Mutating a minibinder against a Chloroflexota DUF4333 domain-containing protein

A tryptophan in one of the target's loops was the landmark of this site, touched by both of the starting binder's contacting helices. Around it lay a phenylalanine, a methionine, a leucine and several prolines, along with a few charged residues. The target was a DUF4333 domain-containing protein from a Chloroflexota bacterium (possibly just one domain of it), and the binder had 64 residues. Every structure and every verdict on binding here came from computation rather than experiment.

Target sequence: MKRTGSGPKGHLRILIWAMSVVALAGCGAGTPTTSVSSSTPTPDVAAARTAAMTIFFALPGQTPEVWVPCSSRASDFADCPFSAAVKARLAELSSKGFGSDVPPGCGEDYITGTQNGLNTAPHVLSAVANATGNVTVVIRRGSPPPDFTATMTNESGTWLASDLASGTGPAASIFSTKPNC

Starting binder: MSLLEEVLPGEEIAPALELYSKQTFGLTDEDIREYVEILREKGITNIRDAKKELAEFIESLKRR

The two are predicted to dock like this:
Amino acid sequence: MKRTGSGPKGHLRILIWAMSVVALAGCGAGTPTTSVSSSTPTPDVAAARTAAMTIFFALPGQTPEVWVPCSSRASDFADCPFSAAVKARLAELSSKGFGSDVPPGCGEDYITGTQNGLNTAPHVLSAVANATGNVTVVIRRGSPPPDFTATMTNESGTWLASDLASGTGPAASIFSTKPNC
Amino acid sequence: MSLLEEVLPGEEIAPALELYSKQTFGLTDEDIREYVEILREKGITNIRDAKKELAEFIESLKRR
Repeated sequence: MKRTGSGPKGHLRILIWAMSVVALAGCGAGTPTTSVSSSTPTPDVAAARTAAMTIFFALPGQTPEVWVPCSSRASDFADCPFSAAVKARLAELSSKGFGSDVPPGCGEDYITGTQNGLNTAPHVLSAVANATGNVTVVIRRGSPPPDFTATMTNESGTWLASDLASGTGPAASIFSTKPNC
Repeated sequence: MSLLEEVLPGEEIAPALELYSKQTFGLTDEDIREYVEILREKGITNIRDAKKELAEFIESLKRR
């Protein structure tokens, strides 16, 4: 057990409290350690990852040999695992031609990064929980589109993307002022 | 482990296909079991053929 003291750098948590141990406990000094078990649930990373991958589906009626965006069936993103804020932001950007494969849009669909869907299944490169319980899922859509990142948030038991990003850097997120295409 | 993972071994995206079917088309666990049996009967073990079969299966449910 450890202590302390470790400051705003990070591990462990030490209890918590820091303290406190743990579970035990710890405590640190006092009794009882208030054994504050971490009450933060461990995120279900597998469920978050699975939900993120549904971004690349629209069945039935689509060609089965390609992967098309979840928006292909309903342009209001009703079939997409997106938060309300993401849906609203995409609608705002779409009104300006963002993510359209037809000029003056970006030349490619935003979700797939292509004009005609993906010819191979997208592949998860990583799915990592952060301290707030969200899960960052990085998905390779192939090449040349850059890797796609979905920040998955559990909203009342449902995993929804609260952010989407294409590539890296300050313009990757759809919430940046001028998002990458 | 999802039922679809059992018949599509090594297909990383299979759980997402199963979730999509339930969430978007309302397929029940019984529907998924029936679909999985069709995949087994046809010897389908890859995701591309499974997607095609799922589209046909959903259409068949609408006609019942």

Round 1. Mutating isoleucine 13 to tryptophan, in binder helix 2, was predicted to boost binding. The isoleucine had sat against target Met53, Phe57, Trp67 and Pro122. Tryptophan kept those partners, reached target Phe56 and hydrogen bonded to the Pro122 backbone. Neighboring contacts also rearranged, but the likely benefit was a ring that filled this hydrophobic patch while supplying a hydrogen bond donor. This variant became the parent sequence.

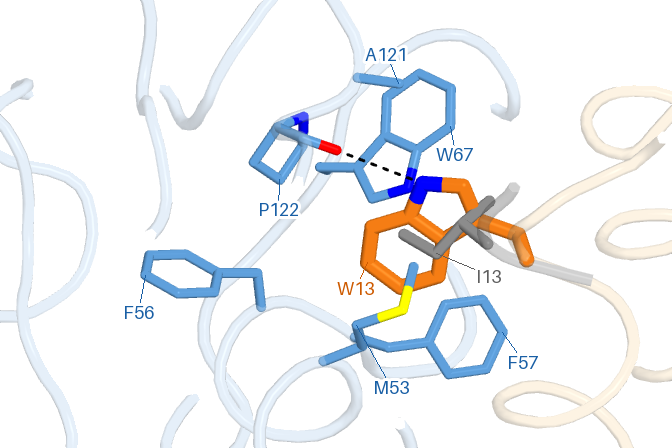
Isoleucine 13 (gray) to tryptophan (orange), with target residues in blue, including Met53, Phe56, Phe57, Trp67 and Pro122. Throughout, dashed lines are the polar contacts of just the one model drawn; the text follows the consensus of the predictions, so the two can differ.

Round 2. Changing phenylalanine 25 to aspartate in helix 2 was computed to be very unfavorable. The ring had rested on target Leu59 and Arg73, whereas the variant could not be placed reliably. Even near an arginine, a short charged group was apparently a poor replacement for nonpolar surface.

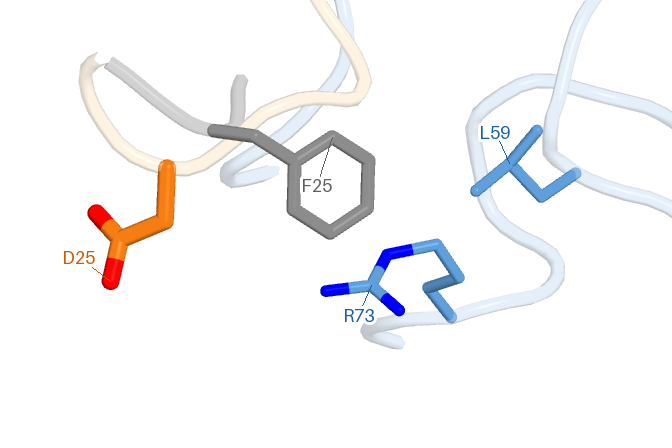
Phenylalanine 25 to aspartate, overlaid on the parent's pose beside target Leu59 and Arg73.

Round 3. For glutamate 12 to tryptophan, in the loop before helix 2, the predicted effect was strongly negative. Glutamate had formed a salt bridge with target Arg49 and touched Met53. No trustworthy model of the new complex emerged, perhaps because the bulky ring did not fit there.

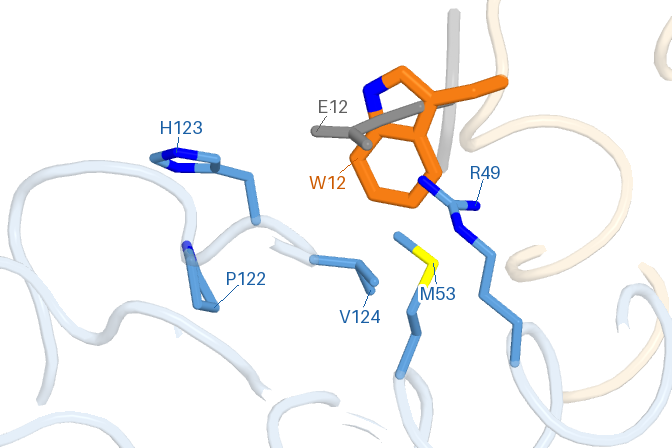
Glutamate 12 to tryptophan, overlaid on the parent's pose near target Arg49, Met53 and His123.

Round 4. Switching arginine 48 to leucine in helix 4 was predicted to be harmless, though no improvement, and was not kept. Arginine had touched target Pro64 and Glu65, while leucine reached only Glu65. The positive charge seemed to contribute little despite that acidic neighbor.

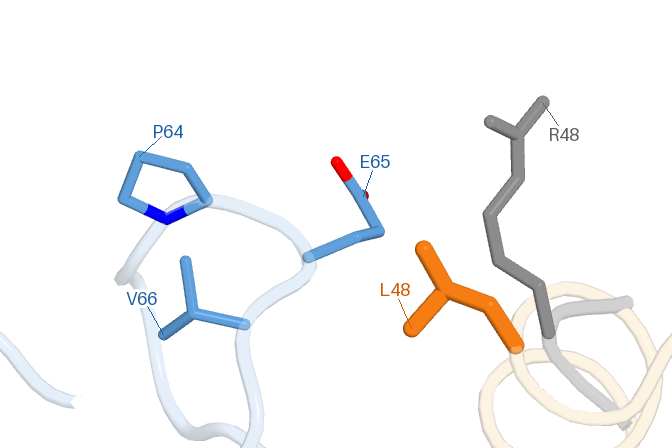
Arginine 48 to leucine, with target Pro64, Glu65 and Val66.

Round 5. Mutating arginine 48 to tryptophan was predicted to diminish binding sharply. The ring retained target Pro64 and Glu65 and added Trp67. However, binder Lys51 lost its hydrogen bond to the target Val66 backbone, and binder Lys52 and Leu54 came away from target Pro64 and Leu59, respectively. Accommodating the ring probably disturbed the rest of helix 4.

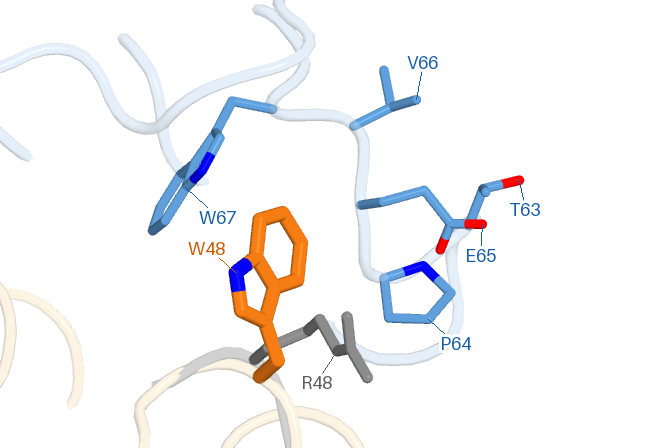
Arginine 48 to tryptophan, beside the target loop from Thr63 to Trp67.

Round 6. The mutation of phenylalanine 25 to methionine was computed to be favorable. Methionine stayed against target Arg73 but gave up Leu59, and binder Arg48 lost target Pro64. These losses did not explain the gain, although a flexible nonpolar chain may have fitted more comfortably. Met25 joined Trp13 in the parent sequence.

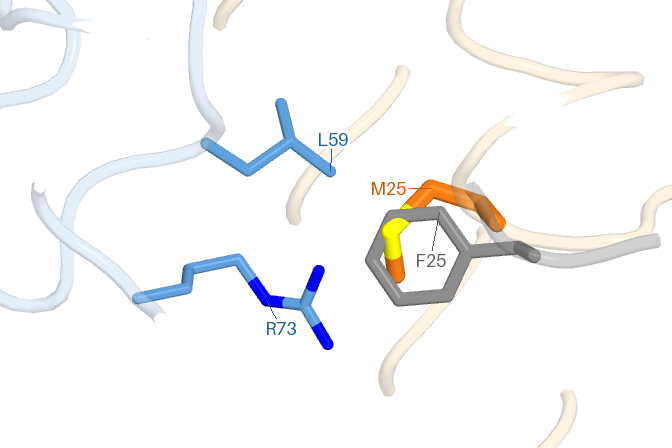
Phenylalanine 25 to methionine, with target Leu59 and Arg73.

Round 7. Changing leucine 19 to isoleucine in helix 2 was predicted to be harmful. The side chain kept target Thr50 and traded Ala51 for Thr54. That small exchange offered no clear reason for the decline.

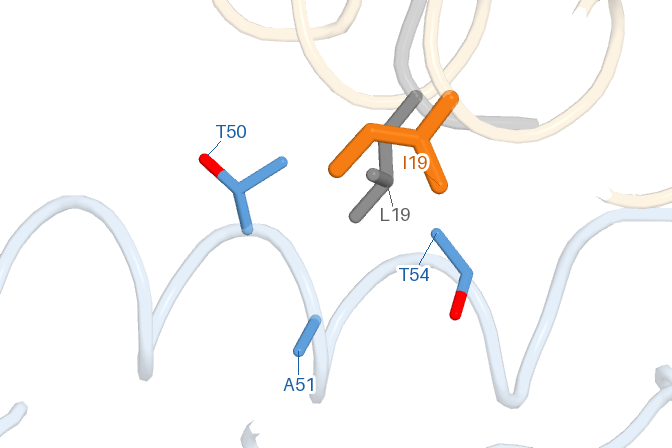
Leucine 19 to isoleucine, facing target Thr50, Ala51 and Thr54.

Round 8. The predicted effect of tryptophan 13 to leucine was negative. Leucine still met target Met53, Phe57 and Trp67, but lost Phe56 and Pro122, including the backbone hydrogen bond, and the binder shifted position. Hydrophobic character alone seemed insufficient to match the indole.

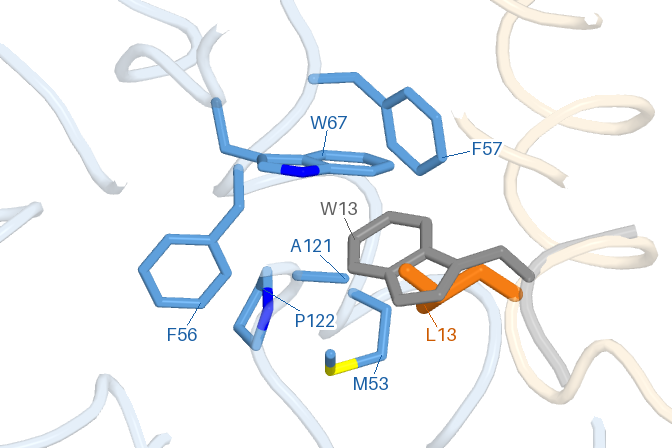
Tryptophan 13 to leucine, among target Met53, Phe56, Phe57, Trp67 and Pro122.

Round 9. Taking alanine 16 to leucine in helix 2 was computed to be highly unfavorable. Alanine had only grazed target Thr50, Met53 and Thr54, while leucine pressed against Met53, Thr54 and Phe57. Meanwhile, binder Pro15 and Leu19 lost target Thr50, and binder Tyr20 lost target Ala58. The larger residue probably acted as a wedge, making contacts at its neighbors' expense.

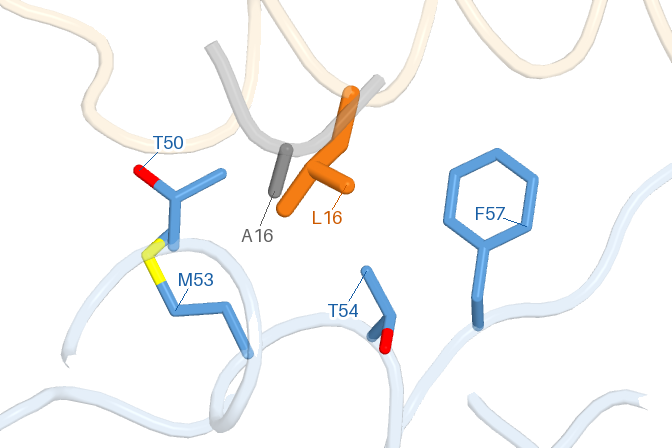
Alanine 16 to leucine, with target Thr50, Met53, Thr54 and Phe57.

Round 10. Mutating isoleucine 47 to arginine in helix 4 was predicted to be very harmful. Isoleucine had leaned on target Trp67, and the variant had no dependable docking arrangement. A plausible cause was the cost of putting a long, charged side chain in a nonpolar spot.

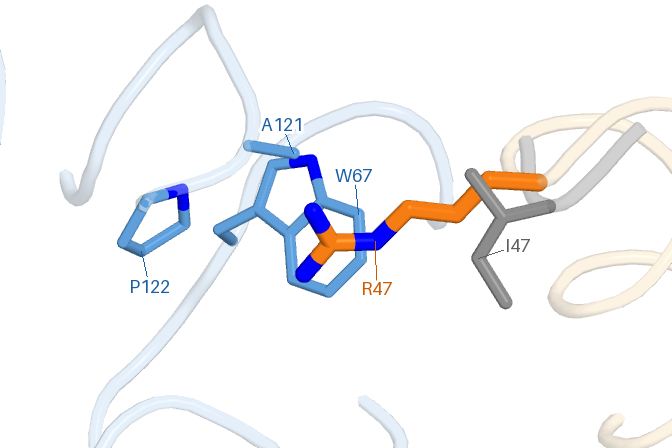
Isoleucine 47 to arginine, overlaid on the parent's pose near target Trp67, Ala121 and Pro122.

Round 11. Changing tryptophan 13 to glutamine was predicted to diminish binding. Glutamine preserved the hydrogen bond to the target Pro122 backbone, but its packing shrank to Phe57 and Trp67, and the binder moved. Together with round 8, this suggested that tryptophan's value lay in combining broad packing with that bond.

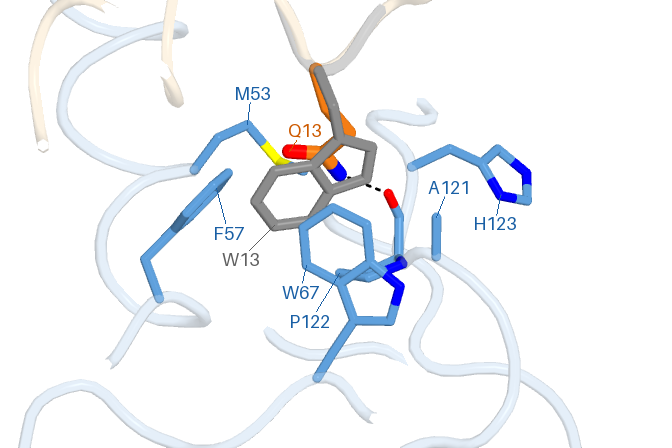
Tryptophan 13 to glutamine, with the parent overlaid on the new pose near target Met53, Phe57, Trp67 and Pro122.

Round 12. For alanine 16 to methionine, the predicted effect was negative. Like leucine, methionine replaced a glancing touch with packing against target Met53, Thr54 and Phe57. Binder Trp13 lost target Phe56, and binder Pro15 lost target Thr50. Crowding again seemed likely, perhaps softened by methionine's flexibility.

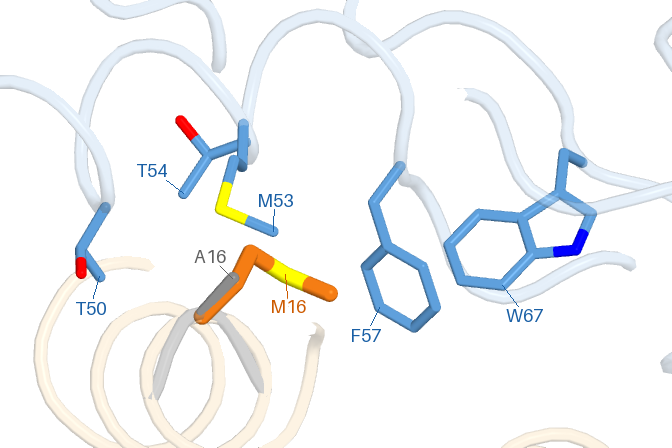
Alanine 16 to methionine, with the parent overlaid on the new pose near target Thr50, Met53, Thr54 and Phe57.

Round 13. The helix 2 mutation of leucine 17 to glutamate was computed to be strongly unfavorable. Leucine had lain against target Phe57, but the variant's placement was too uncertain to read contacts from. A carboxylate would presumably have shed water beside that ring with little in return.

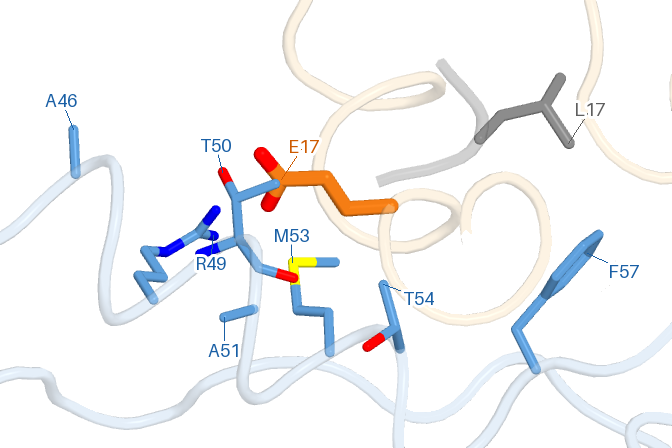
Leucine 17 to glutamate, overlaid on the parent's pose with target residues including Met53, Thr54 and Phe57.

Round 14. Switching glutamate 12 to glutamine left predicted binding about the same, so the parent sequence stood. The salt bridge to target Arg49 and the His123 contact disappeared. In a shifted pose, glutamine kept target Met53, touched Val124 and hydrogen bonded to its backbone, which may have compensated.

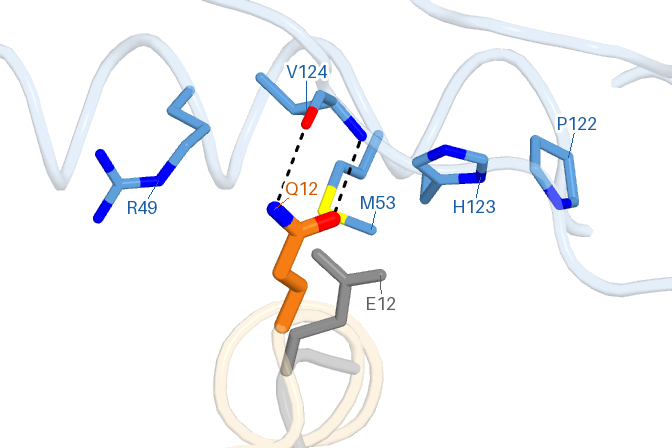
Glutamate 12 to glutamine, with target Arg49, Met53, His123 and Val124.

Round 15. Mutating leucine 19 to valine was computed to be neutral and was not carried forward. Valine kept target Thr50 and exchanged Ala51 for Thr54, while binder Met25 lost target Arg73. Isoleucine had made the same exchange, so neither that swap nor beta branching alone accounted for round 7.

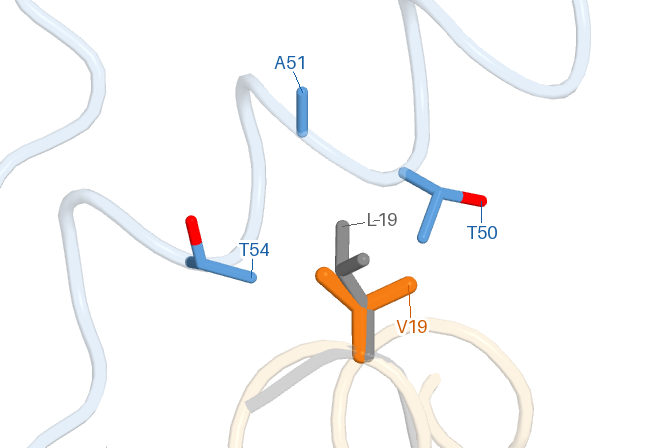
Leucine 19 to valine, facing target Thr50, Ala51 and Thr54.

Round 16. Changing isoleucine 47 to phenylalanine was predicted to be harmful. The ring kept target Trp67 and added Phe57, and some contacts formed elsewhere. Yet binder Trp13 lost target Phe56, and binder Lys51 lost both target Trp67 and its hydrogen bond to the Pro64 backbone. The extra bulk appeared to displace more useful interactions.

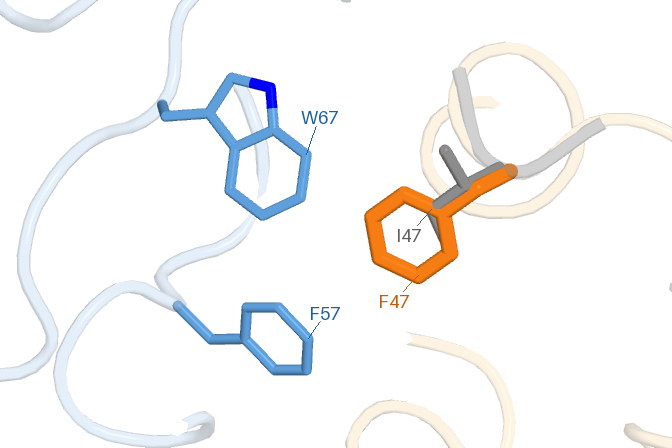
Isoleucine 47 to phenylalanine, with target Phe57 and Trp67.

The best design was the parent sequence from round 6, carrying isoleucine 13 to tryptophan and phenylalanine 25 to methionine. It was predicted to bind far better than the starting binder, and its interface was modelled with confidence.

Final binder: MSLLEEVLPGEEWAPALELYSKQTMGLTDEDIREYVEILREKGITNIRDAKKELAEFIESLKRR

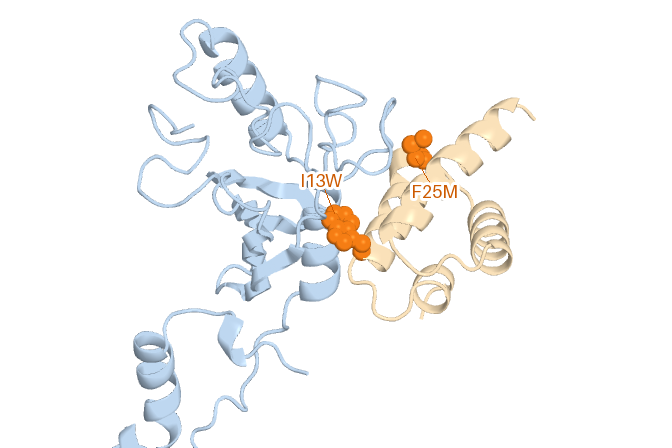
The whole final complex, with the target pale blue, the binder pale orange and binder Trp13 and Met25 as orange spheres.

Above all, the predictions favored tryptophan at binder position 13, covering target Met53, Phe56, Phe57, Trp67 and Pro122 while bonding to the Pro122 backbone. Around it they preferred a small alanine at 16, leucine at 17 against target Phe57, and isoleucine at 47 against target Trp67. Methionine did best at 25, leucine or valine suited 19, glutamate or glutamine suited 12, and arginine or leucine suited 48. Binder Tyr20 and Lys51 hydrogen bonded to the target's loop backbone in both the starting and final models, although neither was mutated to test its importance.

The predictions disfavored the charged replacements tried at nonpolar binder positions 17, 25 and 47, along with tryptophan at 12 or 48 and added bulk at 16 or 47. Apart from position 13, a larger side chain that gained contacts of its own tended to cost its neighbors theirs.